The target is a phospholipase C/D domain-containing protein from Bacillales.

Target sequence: MGSRFMHLLISDFVCKELSIKQRGEMLLGAIAPDAISEKNDTHFVGDQFKYGVNRRWEYGRFIMKYKERITEPFMLGYLTHLVADEVWAMKSYFSGFEERIKNDPTLYERYHQDFRLCDAKLNEKYASDGLYEALNSAVYIPSIEELDEKNVLEFKKHALDDFNYPIGHIEQELSIFSFEEILAYLERSAYRALDVCRPLFVTGNIKMNPYALFD

Starting minibinder sequence: GLKIQFDSEEHAKIWIKLIVKYLKKNGVKDITEEDLSVEAAKAFILLLLDGKELETILEEIKKI

Co-folded model of the target and the binder:
């Protein structure tokens, strides 16, 4: 699971590569799964698995559920989020996750602090490309079971706040990850998300990681 | 409609191997990789993603 800002960057990469004009819709879709309603499973995770251990993102179920709408920009943004979460869950740097928590009880808070620091660094690297303005202008949210329009619009306000960070965060060292690991994750996720979205968008073909669906 | 894409013949073999392993775990003990064509494997995946029960899926892929 990456930060909201990381999801924006990944979705924006796919948006540009596919020449999708509705950039704001793509970006808003990319953060929508985390605008959680208690009554909905927005991430299409298998019932027998939990975050952090043996996670399986079954984004193919999202694709099939919404097959008539799946190429709409918001829905593609949503899909980039699910694919990126799969990449995060399956990266080798999550190896030994339970042991890390056992050996360091501060891990949970340091995890979230690292994301705030990464967001500052990534903002400095990427934010000048009109990203804030594109997200800020986005208002369209399709009517789907997993989302509440009011919750998504409220969550958008929090995502916009990720562009405002203490300047000192840019230079502060991460405590859990290296920034190099984060950049590698972003690159892998961006290309994997494109590899999933492009065939779907162009020819109606679904590509999946075989190990994501089966043990 | 939507179709499953396998990236290569090697990826198709991985999918078939995993499907057979899954079927054996779920009580279909006498199936082999030779029993499952690429077309049947794609149909299996689509029906599984569509939320169909395993018995229904097996009935449908026998027609292939």
């Amino acid at each position: 699971m990456g930060s909201r800002f990381m999801h924006l960057l990944i979705s924006d990469f796919v948006c540009k590569e596919l020449s999708i004009k509705q950039r704001g819709e793509m970006l808003l879709g990319a953060i929508a799964p985390d605008a959680i309603s208690e009554k909905n499973d927005t991430h299409f995770v298998g019932d027998q698995f939990k975050y952090g251990v043996n996670r399986r993102w079954e984004y193919g179920r999202f694709i099939m559920k919404y097959k008539e709408r799946i190429t709409e920009p918001f829905m593609l943004g949503y899909l980039t989020h699910l694919v990126a979460d799969e990449v995060w869950a399956m990266k080798s740097y999550f190896s030994g996750f339970e042991e890390r928590i056992k050996n360091d009880p501060t891990l949970y808070e340091r995890y979230h602090q690292d994301f705030r620091l990464c967001d500052a660094k990534l903002n400095e690297k990427y934010a000048s490309d009109g990203l804030y303005e594109a997200l800020n202008s986005a208002v369209y949210i399709p009517s789907i079971e997993e989302l509440d329009e009011k919750n998504v619009l409220e969550f958008k306000k929090h995502a916009l706040d990720d562009f405002n960070y203490p300047i000192g965060h840019i230079e502060q060292e991460l405590s859990i990850f290296s920034f190099e690991e984060i950049l590698a994750y972003l690159e892998r996720s961006a290309y994997r998300a494109l590899d999933v979205c492009r065939p779907l968008f162009v020819t109606g073909n679904i590509k999946m990681n075989p190990y994501a669906l089966f043990d | 409609g939507l179709k499953i894409q396998f990236d290569s013949e090697e990826h198709a073999k991985i999918w078939i191997k995993l499907i057979v392993k899954y079927l054996k775990k779920n009580g279909v003990k006498d199936i082999t990789e030779e029993d499952l064509s690429v077309e049947a494997a794609k149909a299996f995946i689509l029906l599984l993603l569509d939320g169909k029960e395993l018995e229904t899926i097996l009935e449908e892929i026998k027609k292939i």

All structures and binding outcomes described here are computed predictions, and none has been measured in an experiment.

## Mutant L2H+L46V

The L2H+L46V mutant shows a large loss of predicted affinity against the starting design, which is the first running best. Binder Leu2, in the N-terminal loop, lies against target Lys67, Leu200, Gly204 and Ile206. Histidine adds a hydrogen bond to the Gly204 backbone but leaves Leu200, and binder Lys3 loses its own backbone bond to Gly204. In binder helix 2, Val46 still meets target Met64, while nearby Leu49 loses target Met208. A polar ring may suit the largely aliphatic site around position 2 poorly, although either mutation could be responsible.

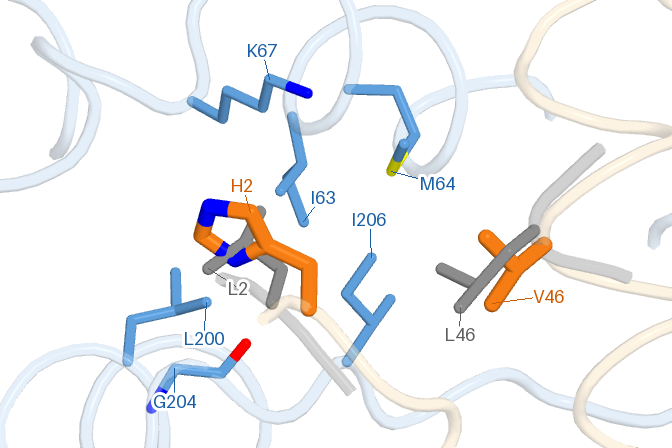
L2H+L46V near target Met64, Lys67, Leu200, Gly204 and Ile206, with old side chains gray, new ones orange and target residues blue. Throughout, dashed lines are the polar contacts of just the one model drawn; the text follows the consensus of the predictions, so the two can differ.

## Mutant Q5R+L49D

There is reason to expect that Q5R+L49D makes binding much weaker. The mutant cannot be placed reliably on the target, so only the old contacts offer clues. Binder Gln5 hydrogen-bonds to target Asn205 and lies beside Lys207, which could repel an arginine. Binder Leu49, in helix 2, covers target Gly60, Met64, Met208 and Leu213, a nonpolar patch where aspartate would probably shed water with little in return.

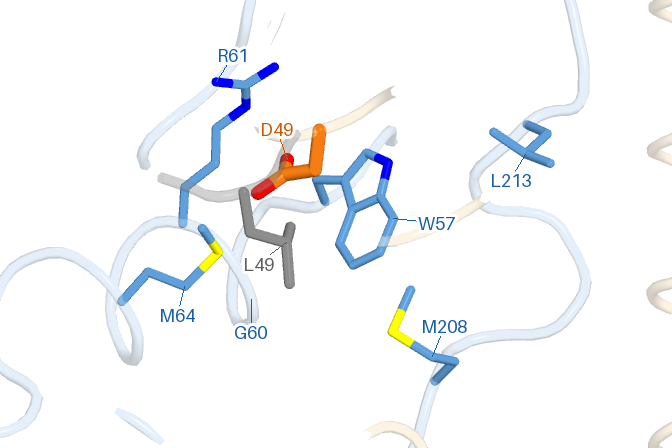
L49D with target Gly60, Met64, Met208 and Leu213.

## Mutant I4F+W15Y+L18R+Y22F

Versus the running best, I4F+W15Y+L18R+Y22F is probably a far weaker binder. In binder helix 1, Trp15 spans target Met208, Asn209, Pro210, Leu213 and Phe214, while Leu18 covers target Pro210, Tyr211 and Phe214. Tyr15 gives up Met208 and Phe214, and Arg18 gives up Pro210, each gaining a hydrogen bond to the target backbone. Binder Phe4 adds a contact with Met208, and binder Phe22 stays on Phe214. The new bonds may not repay the lost nonpolar contact, which extends to binder Leu46 and Leu49.

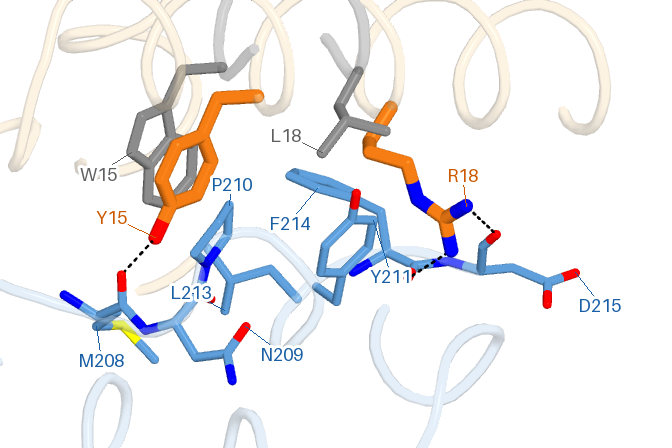
W15Y and L18R with target Asn209, Pro210, Tyr211, Leu213 and Phe214.

## Mutant I14Y+L46V

Predicted affinity for I14Y+L46V is compromised. Binder Ile14 rests on the rings of target Pro210 and Tyr211, whereas tyrosine hydrogen-bonds to the backbone of target Ala212. The binder shifts, its loop gaining contact with target Met208 as its Trp15 leaves target Pro210 and Leu213. Binder Val46 retains target Met64. The longer tyrosine may not fit the original seat, but the valine cannot be cleared of blame.

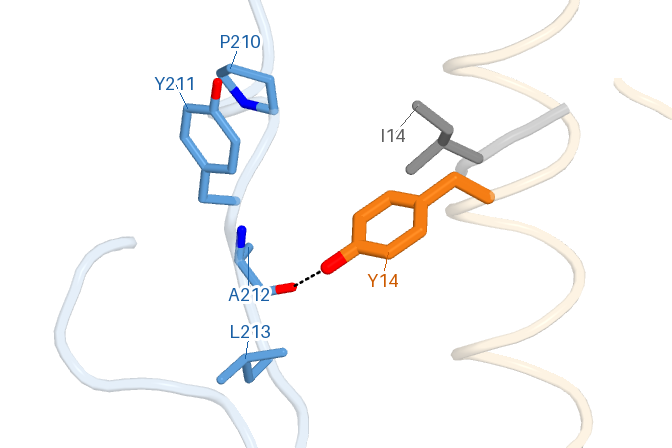
I14Y with target Pro210, Tyr211, Ala212 and Leu213.

## Mutant D7K+L46A

The prediction makes D7K+L46A a loser for binding by a wide margin. No dependable complex emerges. In the running best, binder Asp7 forms a salt bridge with target Lys207 but also sits near the like charge of target Asp195. Reversing its charge might relieve one repulsion, only to turn the salt bridge into another. Alanine at binder position 46 also removes most of the side chain that meets target Met64.

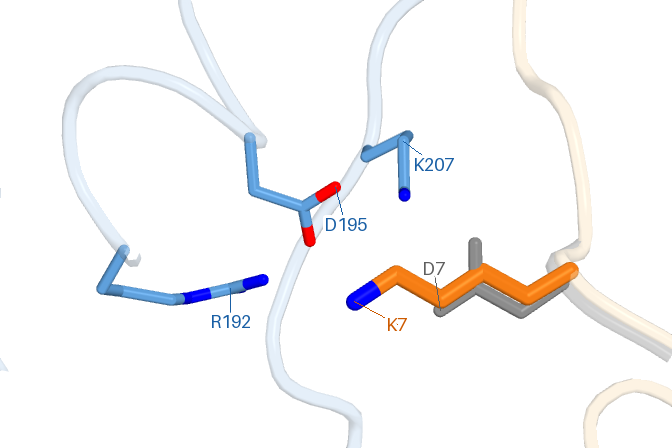
D7K laid onto the earlier design's pose, with target Arg192, Asp195 and Lys207.

## Mutant L2W+W15L

Given L2W+W15L, the mutant is expected to fall far short of the running best in binding. Its position on the target is uncertain. Both mutations keep hydrophobic character, which points to size or shape. Tryptophan may crowd the site of binder Leu2 between target Lys67, Leu200 and Ile206, and leucine may not match the reach of binder Trp15 from target Met208 to Phe214.

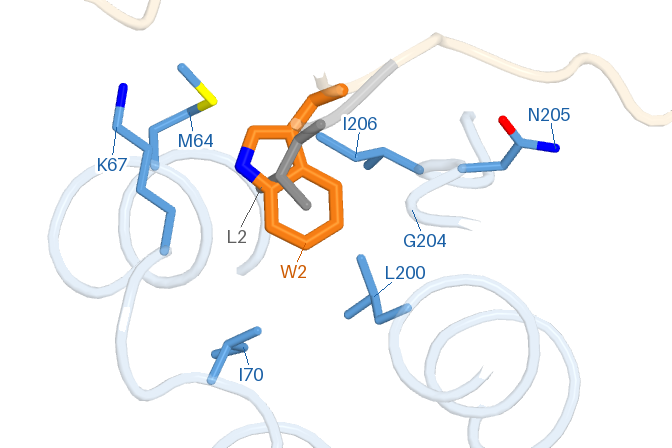
L2W with target Lys67, Leu200, Gly204 and Ile206.

## Mutant L18D+I45L

The L18D+I45L mutant shows a loss of predicted affinity. Binder Asp18 abandons target Pro210 and Tyr211, stays beside Phe214 and hydrogen-bonds to the Leu213 backbone. Binder Ile14 loses Pro210 as well. At binder position 45, isoleucine only grazes target Leu213, while leucine reaches target Trp57. That contact and new loop contacts with target Met208 apparently fail to compensate for uncovering the proline and tyrosine rings.

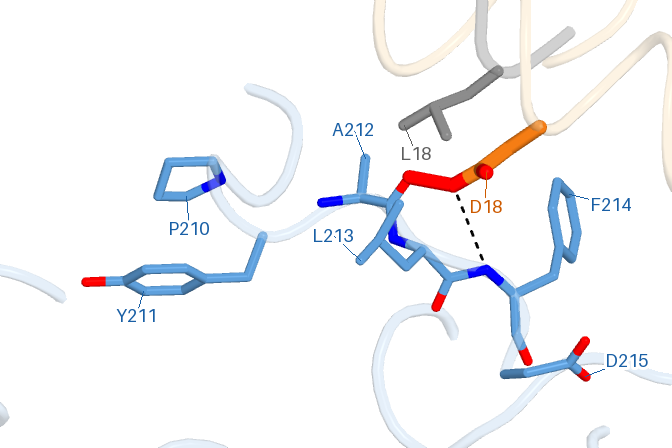
L18D with target Pro210, Tyr211, Leu213 and Phe214.

## Mutant K3R+I4A+L18Q+L46P

Binding is expected to be much weaker with K3R+I4A+L18Q+L46P. The binder moves, leaving its Gln18 scarcely in reach of target Leu213 and its Ile14 off target Pro210 and Tyr211. In the binder loop, Arg3 keeps the backbone bonds to target Gly204 and Ile206, while Ala4 trades Ile206 for target Met208. Binder Pro46 touches target Met64 and Ile206, but proline lacks an amide hydrogen and may strain helix 2.

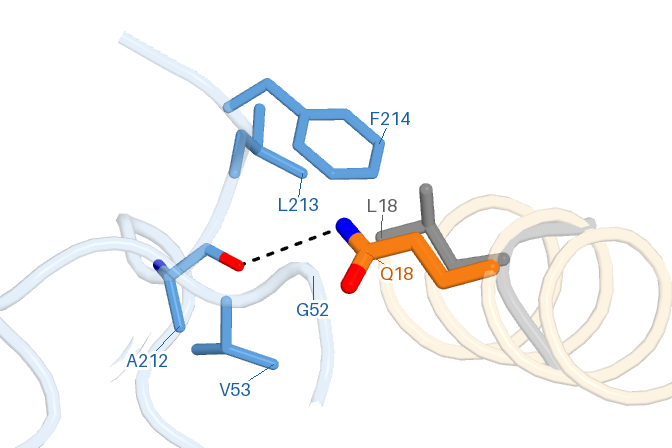
L18Q, with the old binder laid onto the new pose, near target Ala212, Leu213 and Phe214.

## Mutant Q5E+I14E+Y22F+L46Y

Against the running best, Q5E+I14E+Y22F+L46Y is predicted to be the weaker binder. Binder Glu5 keeps its backbone bond to target Ile206 but loses the hydrogen bond to Asn205. Binder Glu14 stays on target Pro210 and Tyr211, placing a charge against rings that probably prefer hydrocarbon. Binder Phe22 adds target Tyr51 and Val53, and binder Tyr46 keeps target Met64. Elsewhere the binder's Leu2, Leu18 and Ile19 lose nonpolar contacts, which may outweigh the additions.

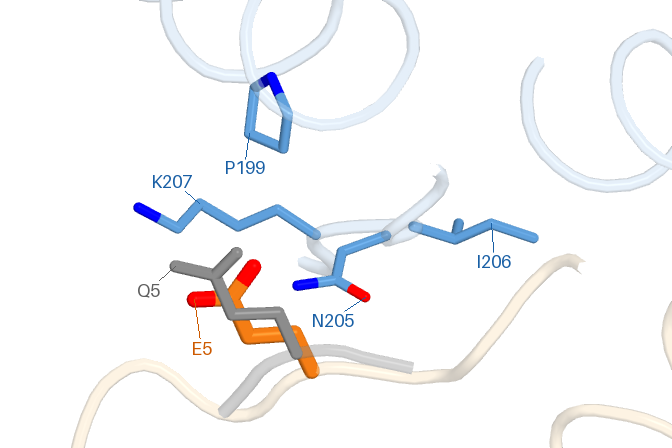
Q5E with target Pro199, Asn205, Ile206 and Lys207.

## Mutant I4L+Q5K+L18F+Y22F

Computed affinity for I4L+Q5K+L18F+Y22F is severely compromised. Binder Leu4 preserves the contact with target Ile206, but Lys5 beside it loses both the hydrogen bond to target Asn205 and the contact with target Lys207. Binder Phe18 misses target Pro210, and binder Ile14 slips off target Tyr211. Binder Phe22 again reaches target Tyr51 and Val53, which suggests that this extra surface does not make up for disturbing the original contacts.

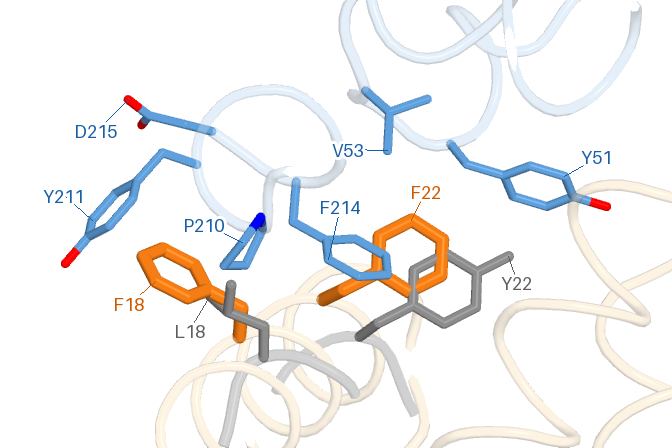
L18F and Y22F with target Tyr51, Val53, Pro210, Tyr211 and Phe214.

## Mutant K3R+F44D

As modelled, K3R+F44D is a heavy loser for binding. The binder finds no well-defined seat. Its Lys3 holds target Gly204 and Ile206 through backbone atoms, which arginine also supplies. Its Phe44, in helix 2, meets target Phe214, and aspartate would replace that aromatic pairing with a charge beside a nonpolar ring. Chemistry makes F44D the likelier cause, although it is not tested alone.

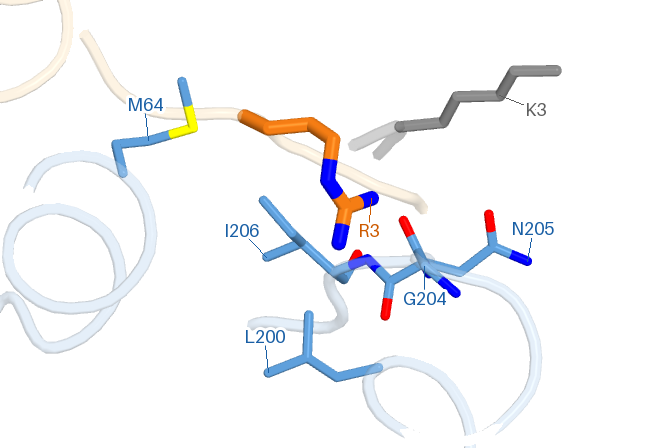
K3R laid onto the earlier design's pose, with target Gly204, Asn205 and Ile206.

## Mutant L2M+I45V

Given L2M+I45V, the mutant is expected to surpass the running best in binding. Binder Met2 keeps the leucine's contacts with target Lys67, Leu200, Gly204 and Ile206, and extends to target Met64. A flexible nonpolar chain plausibly adapts to this site better than the rings of histidine or tryptophan. Binder Val45, like the isoleucine before it, only brushes target Leu213, so the contacts do not reveal its share of the gain. Both mutations pass into the new running best.

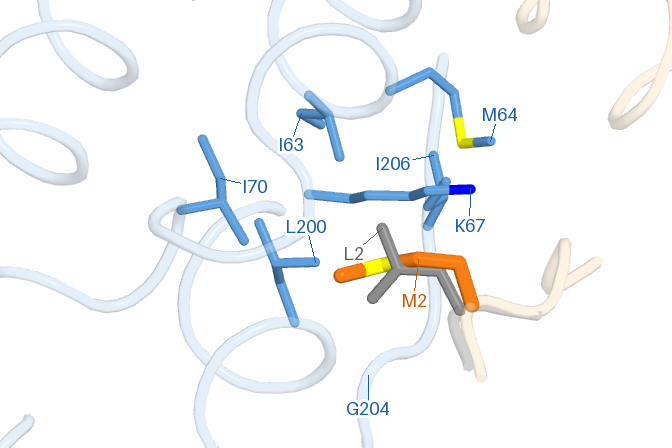
L2M with target Met64, Lys67, Leu200, Gly204 and Ile206.

## Mutant I4T+Q5L+L18A+L46G

The I4T+Q5L+L18A+L46G mutant shows a steep loss of predicted affinity. No trustworthy arrangement of the partners is found. The mutations strip hydrocarbon from binder Ile4, Leu18 and Leu46, which respectively cover target Ile206, the rings around Pro210, and Met64. In addition, leucine at binder position 5 cannot make a side-chain hydrogen bond to target Asn205, and glycine may loosen helix 2. Any of these could contribute.

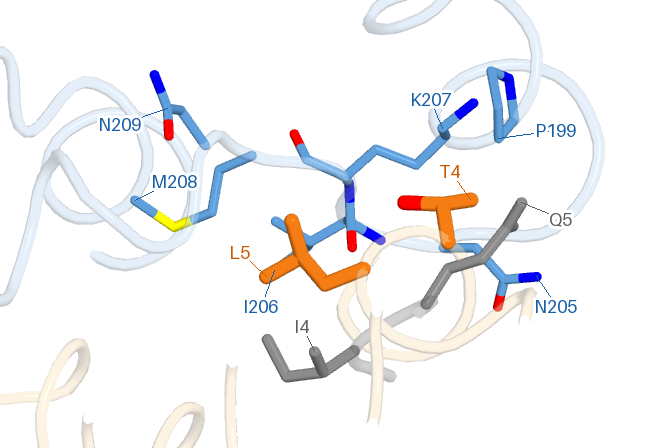
I4T and Q5L laid onto the earlier design's pose, with target Asn205, Ile206, Lys207 and Met208.

## Mutant M2L+K3R

There is reason to expect that M2L+K3R makes binding stronger. Binder position 2 returns to leucine and gives up target Met64. Binder Arg3 retains the backbone pairing with target Gly204 and Ile206, and adds hydrogen bonds to target Asn205 and the backbone of Thr203. Its guanidinium group can donate in several directions, a plausible source of the gain, although arginine here did not rescue the earlier mutants that carried it. The running best now has Leu2, Arg3 and Val45.

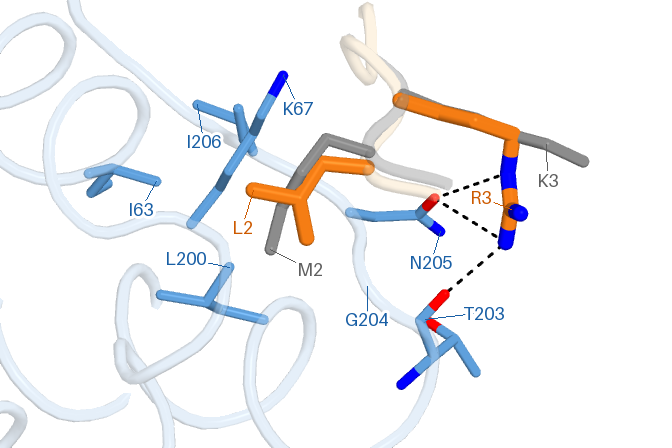
M2L+K3R with target Leu200, Thr203, Gly204, Asn205 and Ile206.

## Mutant W15Q+K17R+L48H+E55S

Versus the running best, W15Q+K17R+L48H+E55S is predicted to be the stronger binder. Binder His48 stays against target Phe214 and hydrogen-bonds to target Glu58, whereas the leucine had a backbone bond to target Arg61. Binder Gln15 keeps only target Pro210 from the tryptophan's broad footprint, and binder His11 joins it there. Binder positions 17 and 55 make no lasting target contact before or after.

Elsewhere, binder Leu18 exchanges target Phe214 for Asp215, binder Lys25 loses its salt bridge to Asp215, and target Leu213 passes from binder Leu49 to Val45. Histidine may suit a site bordered by both a ring and a carboxylate, but these mixed changes do not single out a cause. All four mutations are carried forward.

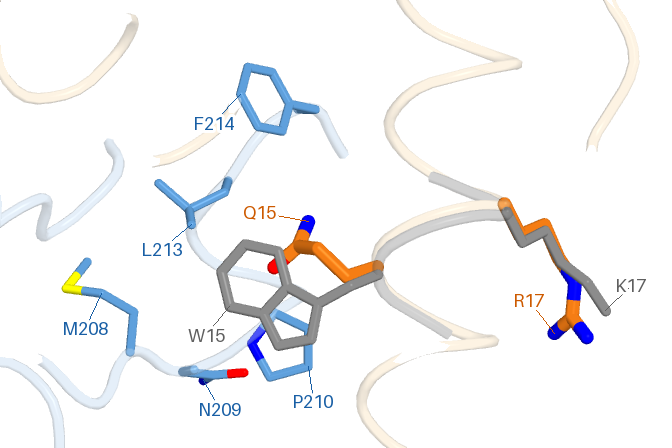
W15Q and K17R with target Met208, Pro210, Leu213 and Phe214.

## Mutant I4W+L46I

Modelled affinity for I4W+L46I is badly compromised. The bound geometry is unresolved. In the running best, binder Ile4 lies on target Ile206, between binder residues that pair with the target backbone, and a bulky indole might disrupt that pairing. Isoleucine at binder position 46 branches closer to the backbone than leucine, which could alter the fit against target Met64.

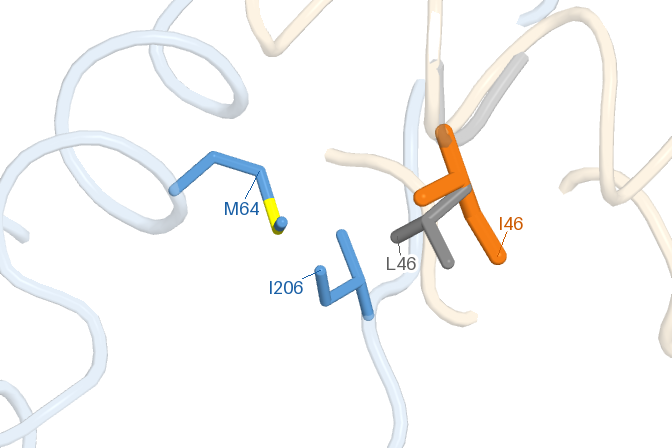
L46I laid onto the earlier design's pose, with target Met64 and Ile206.

## Mutant H11W+I19V

The prediction marks H11W+I19V as a loser for binding, and by a long way. It offers no credible docked structure. Both mutations affect contacts of binder helix 1, where His11 touches target Pro210 and Ile19 touches target Phe214. Tryptophan may be too large for the first, or valine too short for the second.

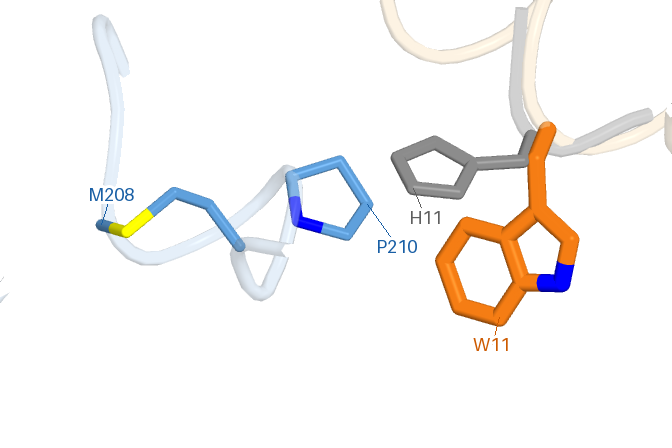
H11W laid onto the earlier design's pose, with target Met208 and Pro210.

## Mutant F44M+L46M

With F44M+L46M, binding is expected to fall far below that of the running best. Binder Met44 meets target Tyr51 instead of Phe214, while binder Met46 keeps target Met64 and adds Ile206. Losses appear farther away too, as binder Leu2 leaves target Leu200 and binder Gln15 and Leu18 leave target Pro210. Together with the mutant containing F44D, this suggests that the ring at position 44 helps seat the binder.

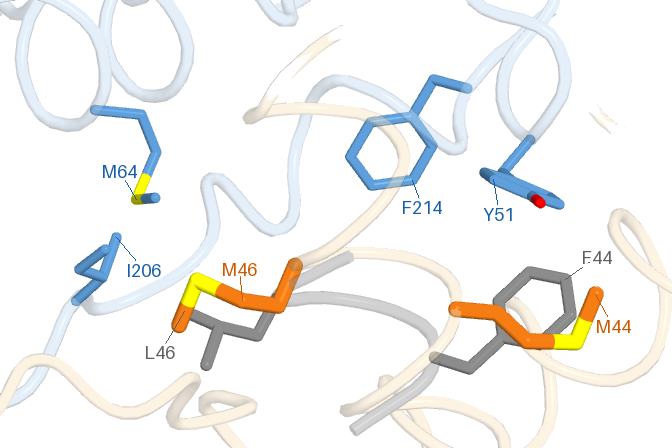
F44M+L46M with target Tyr51, Met64, Ile206 and Phe214.

## The best design

The overall best is the W15Q+K17R+L48H+E55S mutant, which differs from the start by K3R+W15Q+K17R+I45V+L48H+E55S. It is predicted to bind far better than the starting design, and its interface is modelled with confidence.

Final sequence: GLRIQFDSEEHAKIQIRLIVKYLKKNGVKDITEEDLSVEAAKAFVLLHLDGKELSTILEEIKKI

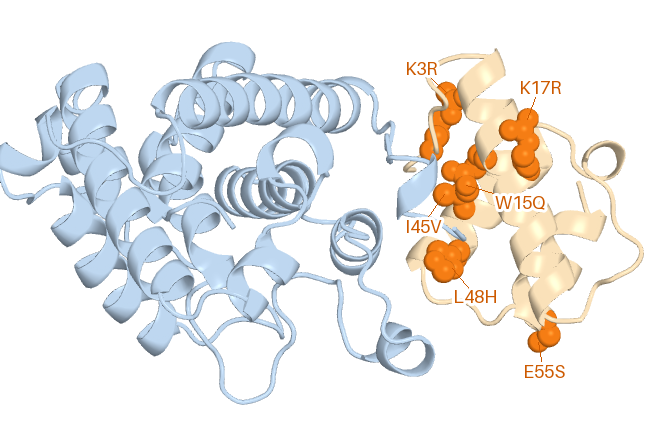
The whole final complex, with the target pale blue, the binder pale orange and the side chains that differ from the start as orange spheres.

## What the target wants from a binder

Every mutant combines mutations, so preferences at single positions are inferences. In the binder's N-terminal loop, the predictions favor backbone pairing with target Gly204 and Ile206, supported by leucine or methionine at position 2, arginine at 3 and isoleucine at 4. They also favor binder Gln5 for its hydrogen bond to target Asn205, and binder Asp7 for its salt bridge to target Lys207.

On the helices, they favor mostly nonpolar cover. Binder Ile14 and Leu18 supply aliphatic chains for target Pro210 and Tyr211, and binder Ile19, Tyr22 and Phe44 surround target Phe214. Binder Leu46 and Leu49 lie on target Met64, with the small binder Val45 against target Leu213. Polar side chains fit at particular sites: binder His11 and Gln15 beside target Pro210, and binder His48 within reach of target Glu58.

The predictions disfavor mutants that put charges at binder positions 14, 18, 44 or 49, introduce large rings at 2, 4 or 11, reverse the charge at 7, or replace Gln5 or Leu46. New contacts alone are a poor guide, since many mutants gain a hydrogen bond or touch fresh surface and still lose predicted affinity.